Biochemist: The target is UPF0235 protein A1I_04385 from Rickettsia bellii: MKFFVYNPLLKTASLNIKVKAAAKSNDIKEFIIINDVLHLKLSIKAHAQQGKANEEIINFLAKEWQLLRSNLEITKGHTNSLKTILIKNIDEEYLNLILKPYIK

The starting minibinder is: LSEEKMRIIEKPNPKAAEQLFKRLKRISGKSLSDEELREEFVRLMRAKLRMMGVPDDAISDEDLRELYEELKRKYG

Structure prediction before any mutation:
């Protein structure tokens, strides 16, 4: 079971997340299984208003993972708590190091 | 390391290299020797610099080894 899908030709990764909006703090939790697919749990202070939570997710992850904000994009689930993040111009081993603490 | 090289290394923020060092040490410090940690740090920093658009010849691998040793002295 993969924590993300990596395309080595494009140097991109697709990562599934589960978002709790209107939380007390921005936090990255752990990977959980939903419908046989791994999702990284996030909590985000922004309320579930179209675009606002998504913008805060991108800003938070870019800062936390030391990635360029322009290389992060929500590609699925724009209005759903289950979302897919595309990470562009990403080294697979760097992403492995970043995500390892969230694997329980 | 020169001030110019440090500015390059600190992308996207001044603590980026420090954070990578601490994360690598925490995750792999018990399973890797110091030399293995140093070379893994160099490889990951090279990957990070490439992701930031820094040409490989702006910062040498030896510069990155020197950075590892400085971080080890400070936080090791």
């Amino acid at each position: 079971m993969k924590f993300f899908v990596y395309n080595p030709l494009l140097k991109t990764a697709s990562l599934n997340i589960k978002v709790k909006a209107a939380a007390k703090s921005n936090d990255i939790k752990e990977f959980i299984i939903i419908n046989d697919v791994l999702h990284l749990k996030l909590s985000i202070k922004a309320h579930a208003q179209q675009g606002k939570a998504n913008e805060e997710i991108i800003n938070f992850l870019a800062k936390e993972w030391q990635l360029l904000r322009s290389n992060l994009e929500i590609t699925k689930g724009h209005t759903n708590s289950l979302k897919t993040i595309l990470i562009k111009n990403i080294d697979e081993e760097y992403l492995n190091l970043i995500l390892k603490p969230y694997i329980k | 390391l020169s001030e110019e090289k440090m500015r390059i290394i600190e992308k996207p923020n001044p603590k980026a290299a420090e954070q990578l060092f601490k994360r690598l040490k925490r995750i792999s410090g018990k399973s890797l020797s110091d030399e293995e940690l140093r070379e893994e740090f160099v490889r990951l920093m090279r990957a990070k610099l490439r992701m930031m658009g820094v040409p490989d010849d702006a910062i040498s691998d030896e510069d990155l080894r020197e950075l590892y040793e400085e971080l080890k002295r400070k936080y090791g």

Structural biologist: Every structure and effect here is a computed prediction, not a measurement.

Biochemist: Do isoleucine in place of the binder's Arg43 and tyrosine in place of its Arg50 strengthen or weaken the complex?

Structural biologist: They are predicted to weaken it greatly. In the parent, our best design so far, these helix 3 arginines meet target Glu93 and graze target Asn89, respectively. Without them, the binder has no reliable placement.

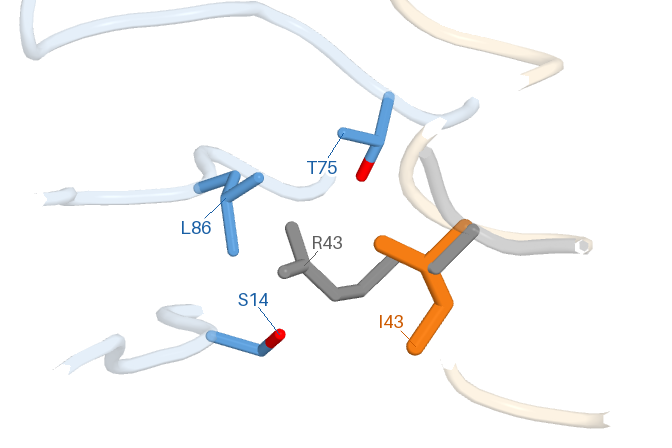
Isoleucine (orange) in place of Arg43 (gray), with the parent overlaid on the new pose and target Ser14, Thr75 and Leu86 in blue. These views use one predicted model apiece and draw its polar contacts as dashes; the text goes by what most predictions agree on, which may be fewer bonds.

Biochemist: Are histidine in place of Pro12, tyrosine in place of Ile27 and threonine in place of Lys48 likely to hurt?

Structural biologist: Yes, severe harm is predicted. Originally, loop residue Pro12 touches target Gln66, Ile27 in helix 2 meets target Leu97, Lys100 and Pro101, and Lys48 in helix 3 meets target Gln66 and Tyr94. The new arrangement is too uncertain to assign blame.

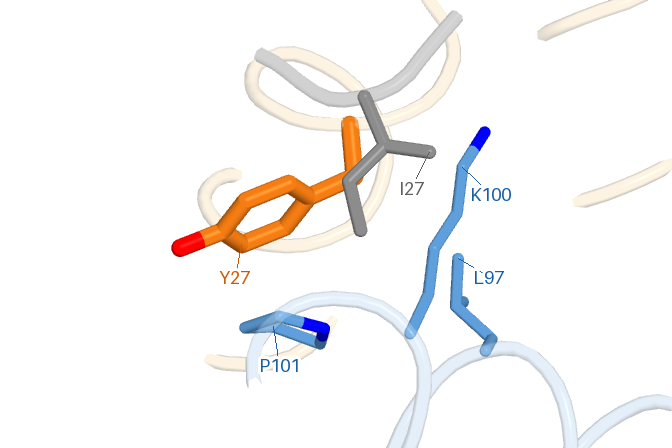
Tyrosine in place of Ile27, with target Leu97, Lys100 and Pro101.

Biochemist: Suppose we have tyrosine in place of Ala16 and tryptophan in place of Met51. Is the binder poorer?

Structural biologist: Yes, far poorer as modelled, with no dependable docking. Ala16 in helix 2 skims target Gln66, while Met51 in helix 3 lies against target Asn89, Ile90, Asp91 and Tyr94. Large rings may not fit.

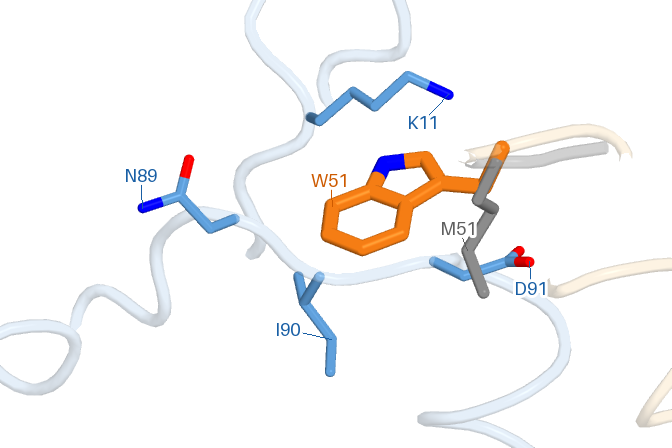
Tryptophan in place of Met51, parent overlaid, with target Asn89, Ile90 and Asp91.

Biochemist: Is weaker binding predicted with threonine in place of Lys48, alanine in place of Met51 and serine in place of Met52?

Structural biologist: Yes, much weaker binding is predicted. Shortening all three probably strips packing from helix 3, including Met52's contact with target Leu68, though the new pose is unresolved.

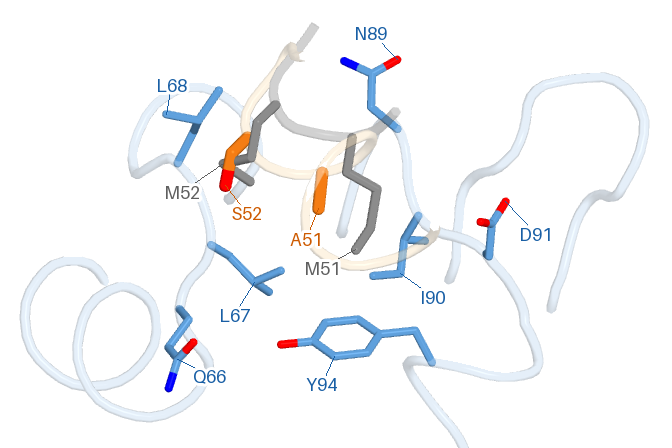
Alanine and serine in place of Met51 and Met52, with target Leu68, Asn89 and Tyr94.

Biochemist: With tyrosine in place of Gln19 and asparagine in place of Ala47, does the binder attach better?

Structural biologist: No, far less well in the prediction. Gln19 in helix 2 hydrogen-bonds to target Gln66, and Ala47 in helix 3 rests against target Asp91. The larger replacements may crowd these spots, but their contacts are uncertain.

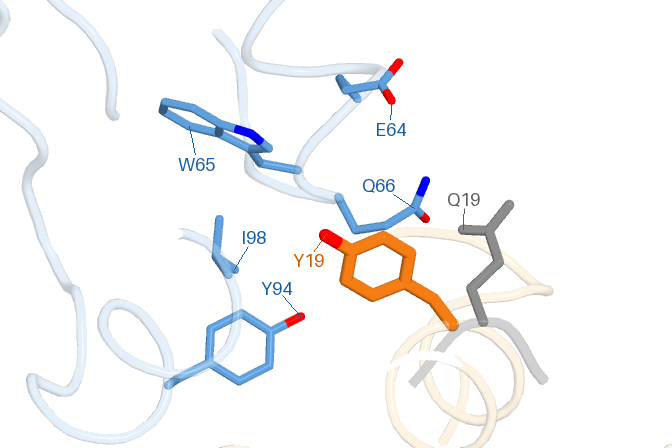
Tyrosine in place of Gln19, with target Trp65, Gln66 and Tyr94.

Biochemist: Do tyrosine in place of Ala16 and alanine in place of Leu44 strengthen or weaken the complex?

Structural biologist: They weaken the modelled complex sharply, leaving no trustworthy pose. Added bulk near target Gln66 could be responsible, as could removing Leu44's helix 3 contact with target Glu93.

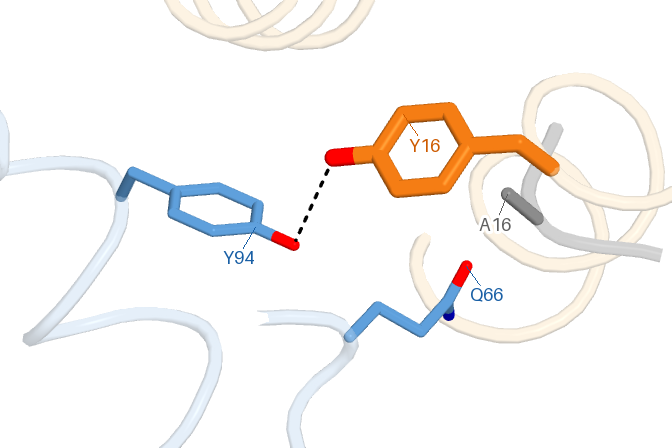
Tyrosine in place of Ala16, with target Gln66 and Tyr94.

Biochemist: Are valine in place of Arg23 and histidine in place of Arg50 likely to hurt?

Structural biologist: Yes, a large loss is expected, with uncertain docking. Arg23 in helix 2 lies against target Leu97 and Ile98 and hydrogen-bonds to the latter's backbone, which valine's side chain cannot do. Histidine may also contribute.

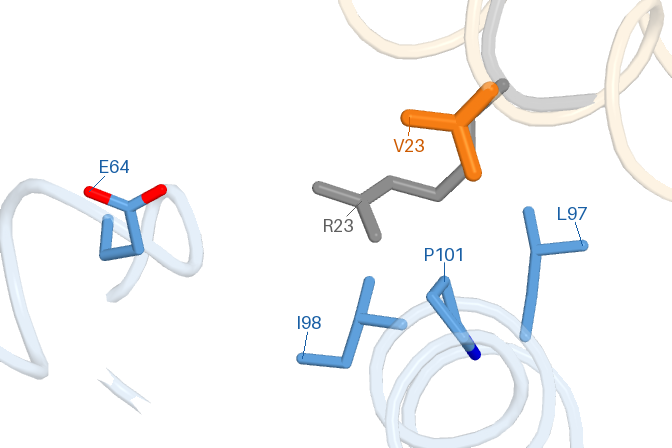
Valine in place of Arg23, with target Glu64, Leu97 and Ile98.

Biochemist: Suppose we have threonine in place of both Met51 and Ser60. Is the binder poorer?

Structural biologist: No, it is predicted to be far better, and becomes the parent. Thr51 keeps only target Asp91 among methionine's partners. The binder shifts, bringing its Leu20 against target Gln66 and its Arg23 against target Glu64. The shorter side chain may permit this reseating, since loop position 60 makes no lasting contact.

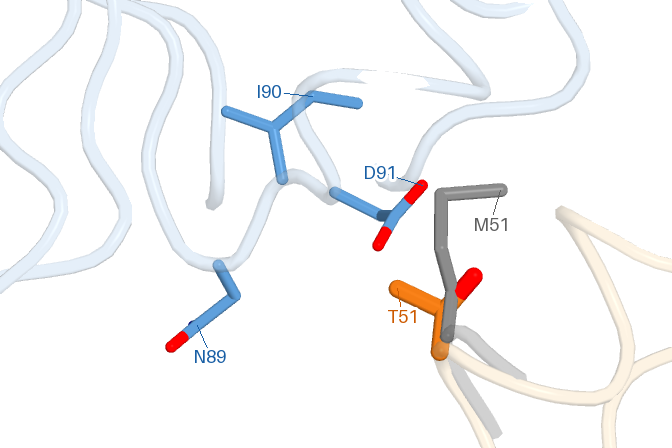
Threonine in place of Met51, parent overlaid, with target Asn89, Ile90 and Asp91.

Biochemist: Is weaker binding expected with glycine in place of Ala16 and methionine in place of Thr51?

Structural biologist: Yes, much weaker binding is expected. Gly16's backbone hydrogen-bonds to target Gln66 and methionine packs more widely, but the binder shifts, losing Leu20's contact with target Gln66 and Arg23's bond to the target's Glu64 backbone. This again points toward position 51 without isolating it.

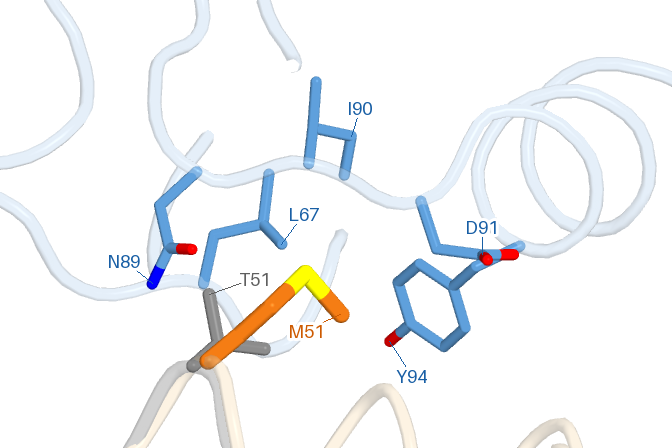
Methionine in place of Thr51, parent overlaid, with target Leu67, Asn89, Ile90 and Tyr94.

Biochemist: With tryptophan in place of Leu20 and asparagine in place of Lys48, does the binder attach better?

Structural biologist: No, predicted attachment is far worse. Both positions still contact target Gln66 and gain hydrogen bonds to target Tyr94, yet the binder's Arg23 loses target Ile98 and its packing against target Glu64. Tryptophan's bulk on helix 2 may displace it.

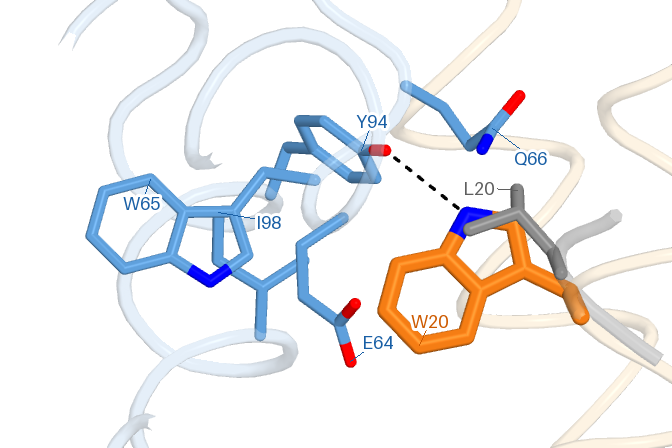
Tryptophan in place of Leu20, with target Gln66, Tyr94 and Ile98.

Biochemist: Do leucine in place of both Arg23 and Lys48, and aspartate in place of Glu40, strengthen or weaken the complex?

Structural biologist: They greatly weaken the computed complex, and its geometry is unclear. In the parent, Arg23 and Glu40 form salt bridges with target Glu64 and Lys100, respectively, and Lys48 hydrogen-bonds to the target's Gln66 backbone. Leucine offers no such chemistry, and aspartate has less reach.

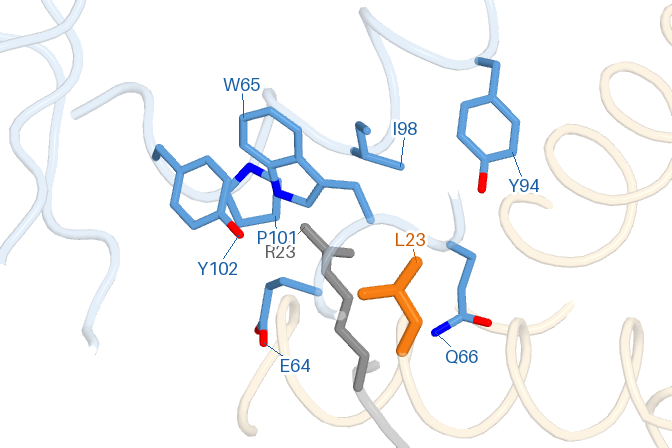
Leucine in place of Arg23, with target Glu64, Ile98 and Tyr102.

Biochemist: Suppose we have alanine in place of Lys22 and phenylalanine in place of Lys48. Is the binder poorer?

Structural biologist: No, far better by prediction, so both carry forward. Phe48 gives up lysine's hydrogen bond but nestles against target Gln66 and Tyr94, while the binder's Arg50 gains a salt bridge with target Asp91. Aromatic packing is the likelier cause, as position 22 in helix 2 stays out of regular contact.

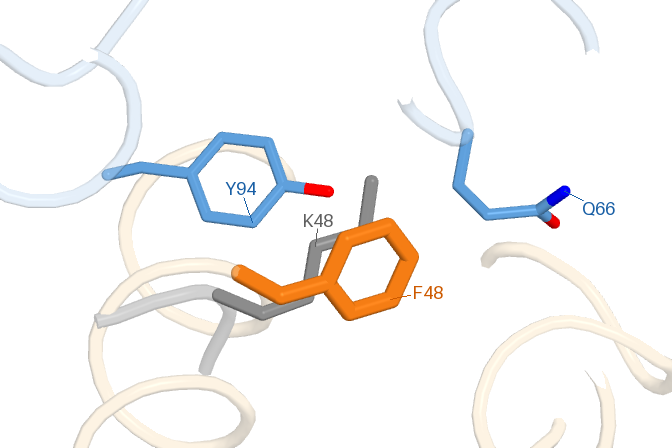
Phenylalanine in place of Lys48, with target Gln66 and Tyr94.

Biochemist: Is weaker binding predicted with glycine in place of both Lys15 and Gln19, and tyrosine in place of Phe48?

Structural biologist: No, better binding is predicted, making this the parent. Tyr48 stays against target Tyr94, and both glycines only brush target Gln66. The binder's Asn13 now hydrogen-bonds to that glutamine's backbone and reaches target Leu68, perhaps because the trimmed side chains let its loop approach.

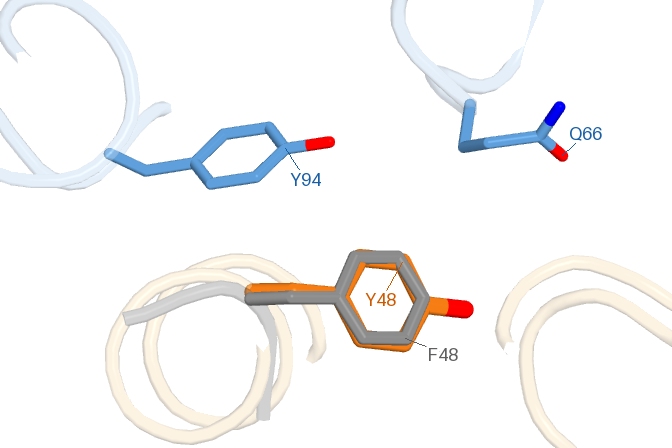
Tyrosine in place of Phe48, with target Gln66 and Tyr94.

Biochemist: With serine in place of Gly15 and leucine in place of Ala16, does the binder attach better?

Structural biologist: No, modelled attachment is much poorer. Both positions meet target Gln66 much as before, but the binder's Asn13 loses its backbone partner and target Leu68. Extra bulk may push the loop away.

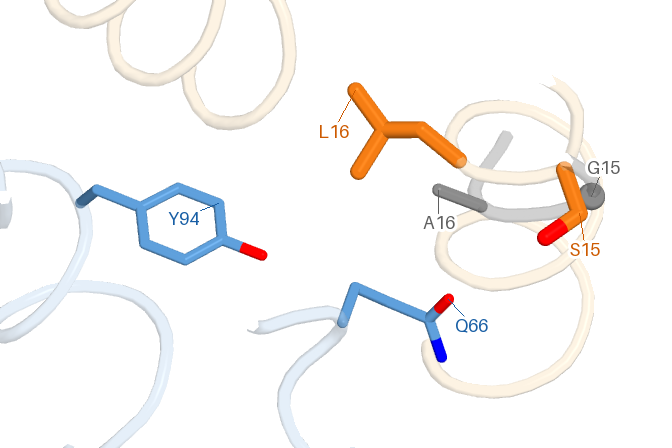
Leucine and serine in place of Ala16 and Gly15, with target Gln66 and Tyr94.

Biochemist: Do lysine in place of Arg26 and tyrosine in place of Ala47 strengthen or weaken the complex?

Structural biologist: They are predicted to weaken it severely, with no convincing pose. Arg26 in helix 2 forms a salt bridge with target Glu64, which lysine may not reproduce. Ala47 sits against target Glu93 and Tyr94, where a ring may lack room.

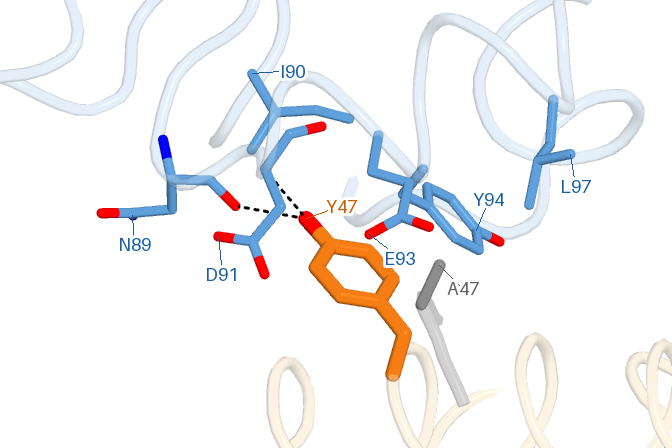
Tyrosine in place of Ala47, with target Asp91, Glu93 and Tyr94.

Biochemist: Are asparagine in place of Gly15, threonine in place of Ala16 and alanine in place of Leu32 likely to hurt?

Structural biologist: Yes, a large loss is predicted. Position 16 loosens against target Gln66, and the binder's Asn13 again loses the same two contacts, suggesting crowding. Loop position 32 has no persistent target contact either way, though it could affect folding.

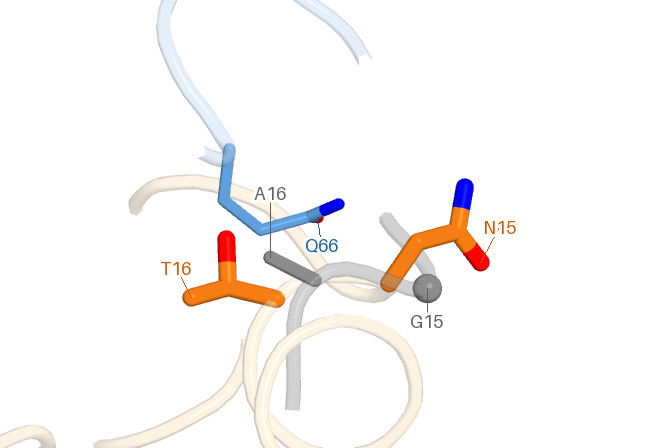
Threonine and asparagine in place of Ala16 and Gly15, with target Gln66.

Biochemist: Which design ranks highest overall?

Structural biologist: The one carrying Gly15, Gly19, Ala22, Tyr48, Thr51 and Thr60, predicted to bind far better than the start: LSEEKMRIIEKPNPGAAEGLFARLKRISGKSLSDEELREEFVRLMRAYLRTMGVPDDAITDEDLRELYEELKRKYG

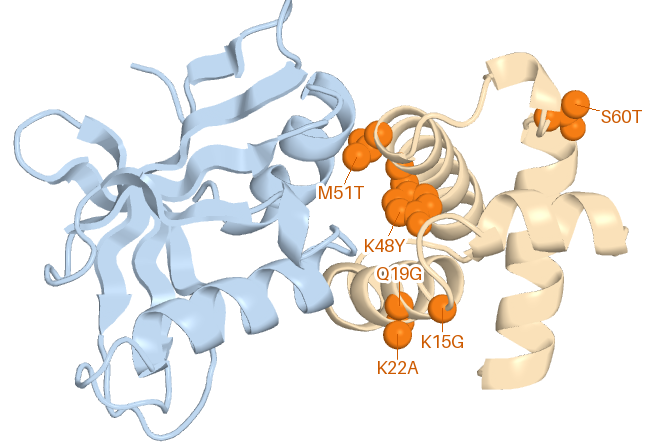
The whole final complex, with the target pale blue, the binder pale orange and side chains differing from the start as orange spheres.

Biochemist: What does this target want from a binder?

Structural biologist: The predictions favor surrounding target Tyr94 with an aromatic ring at binder position 48, hydrophobic Leu20 and Leu44, and compact Ala47 and Thr51. They favor long, positive side chains facing target Glu64, supplied by binder Arg23 and Arg26, with Arg23 also hydrogen-bonding to the target's Tyr102 and Ile98 backbone. Near target Gln66, small residues at binder positions 15, 16 and 19 appear to give the Asn13 loop room.

They disfavor designs that replace Arg23 or add bulk at binder positions 16, 20, 47 or 51, even when new contacts form. Because the substitutions always come in groups, each single-position preference remains an inference.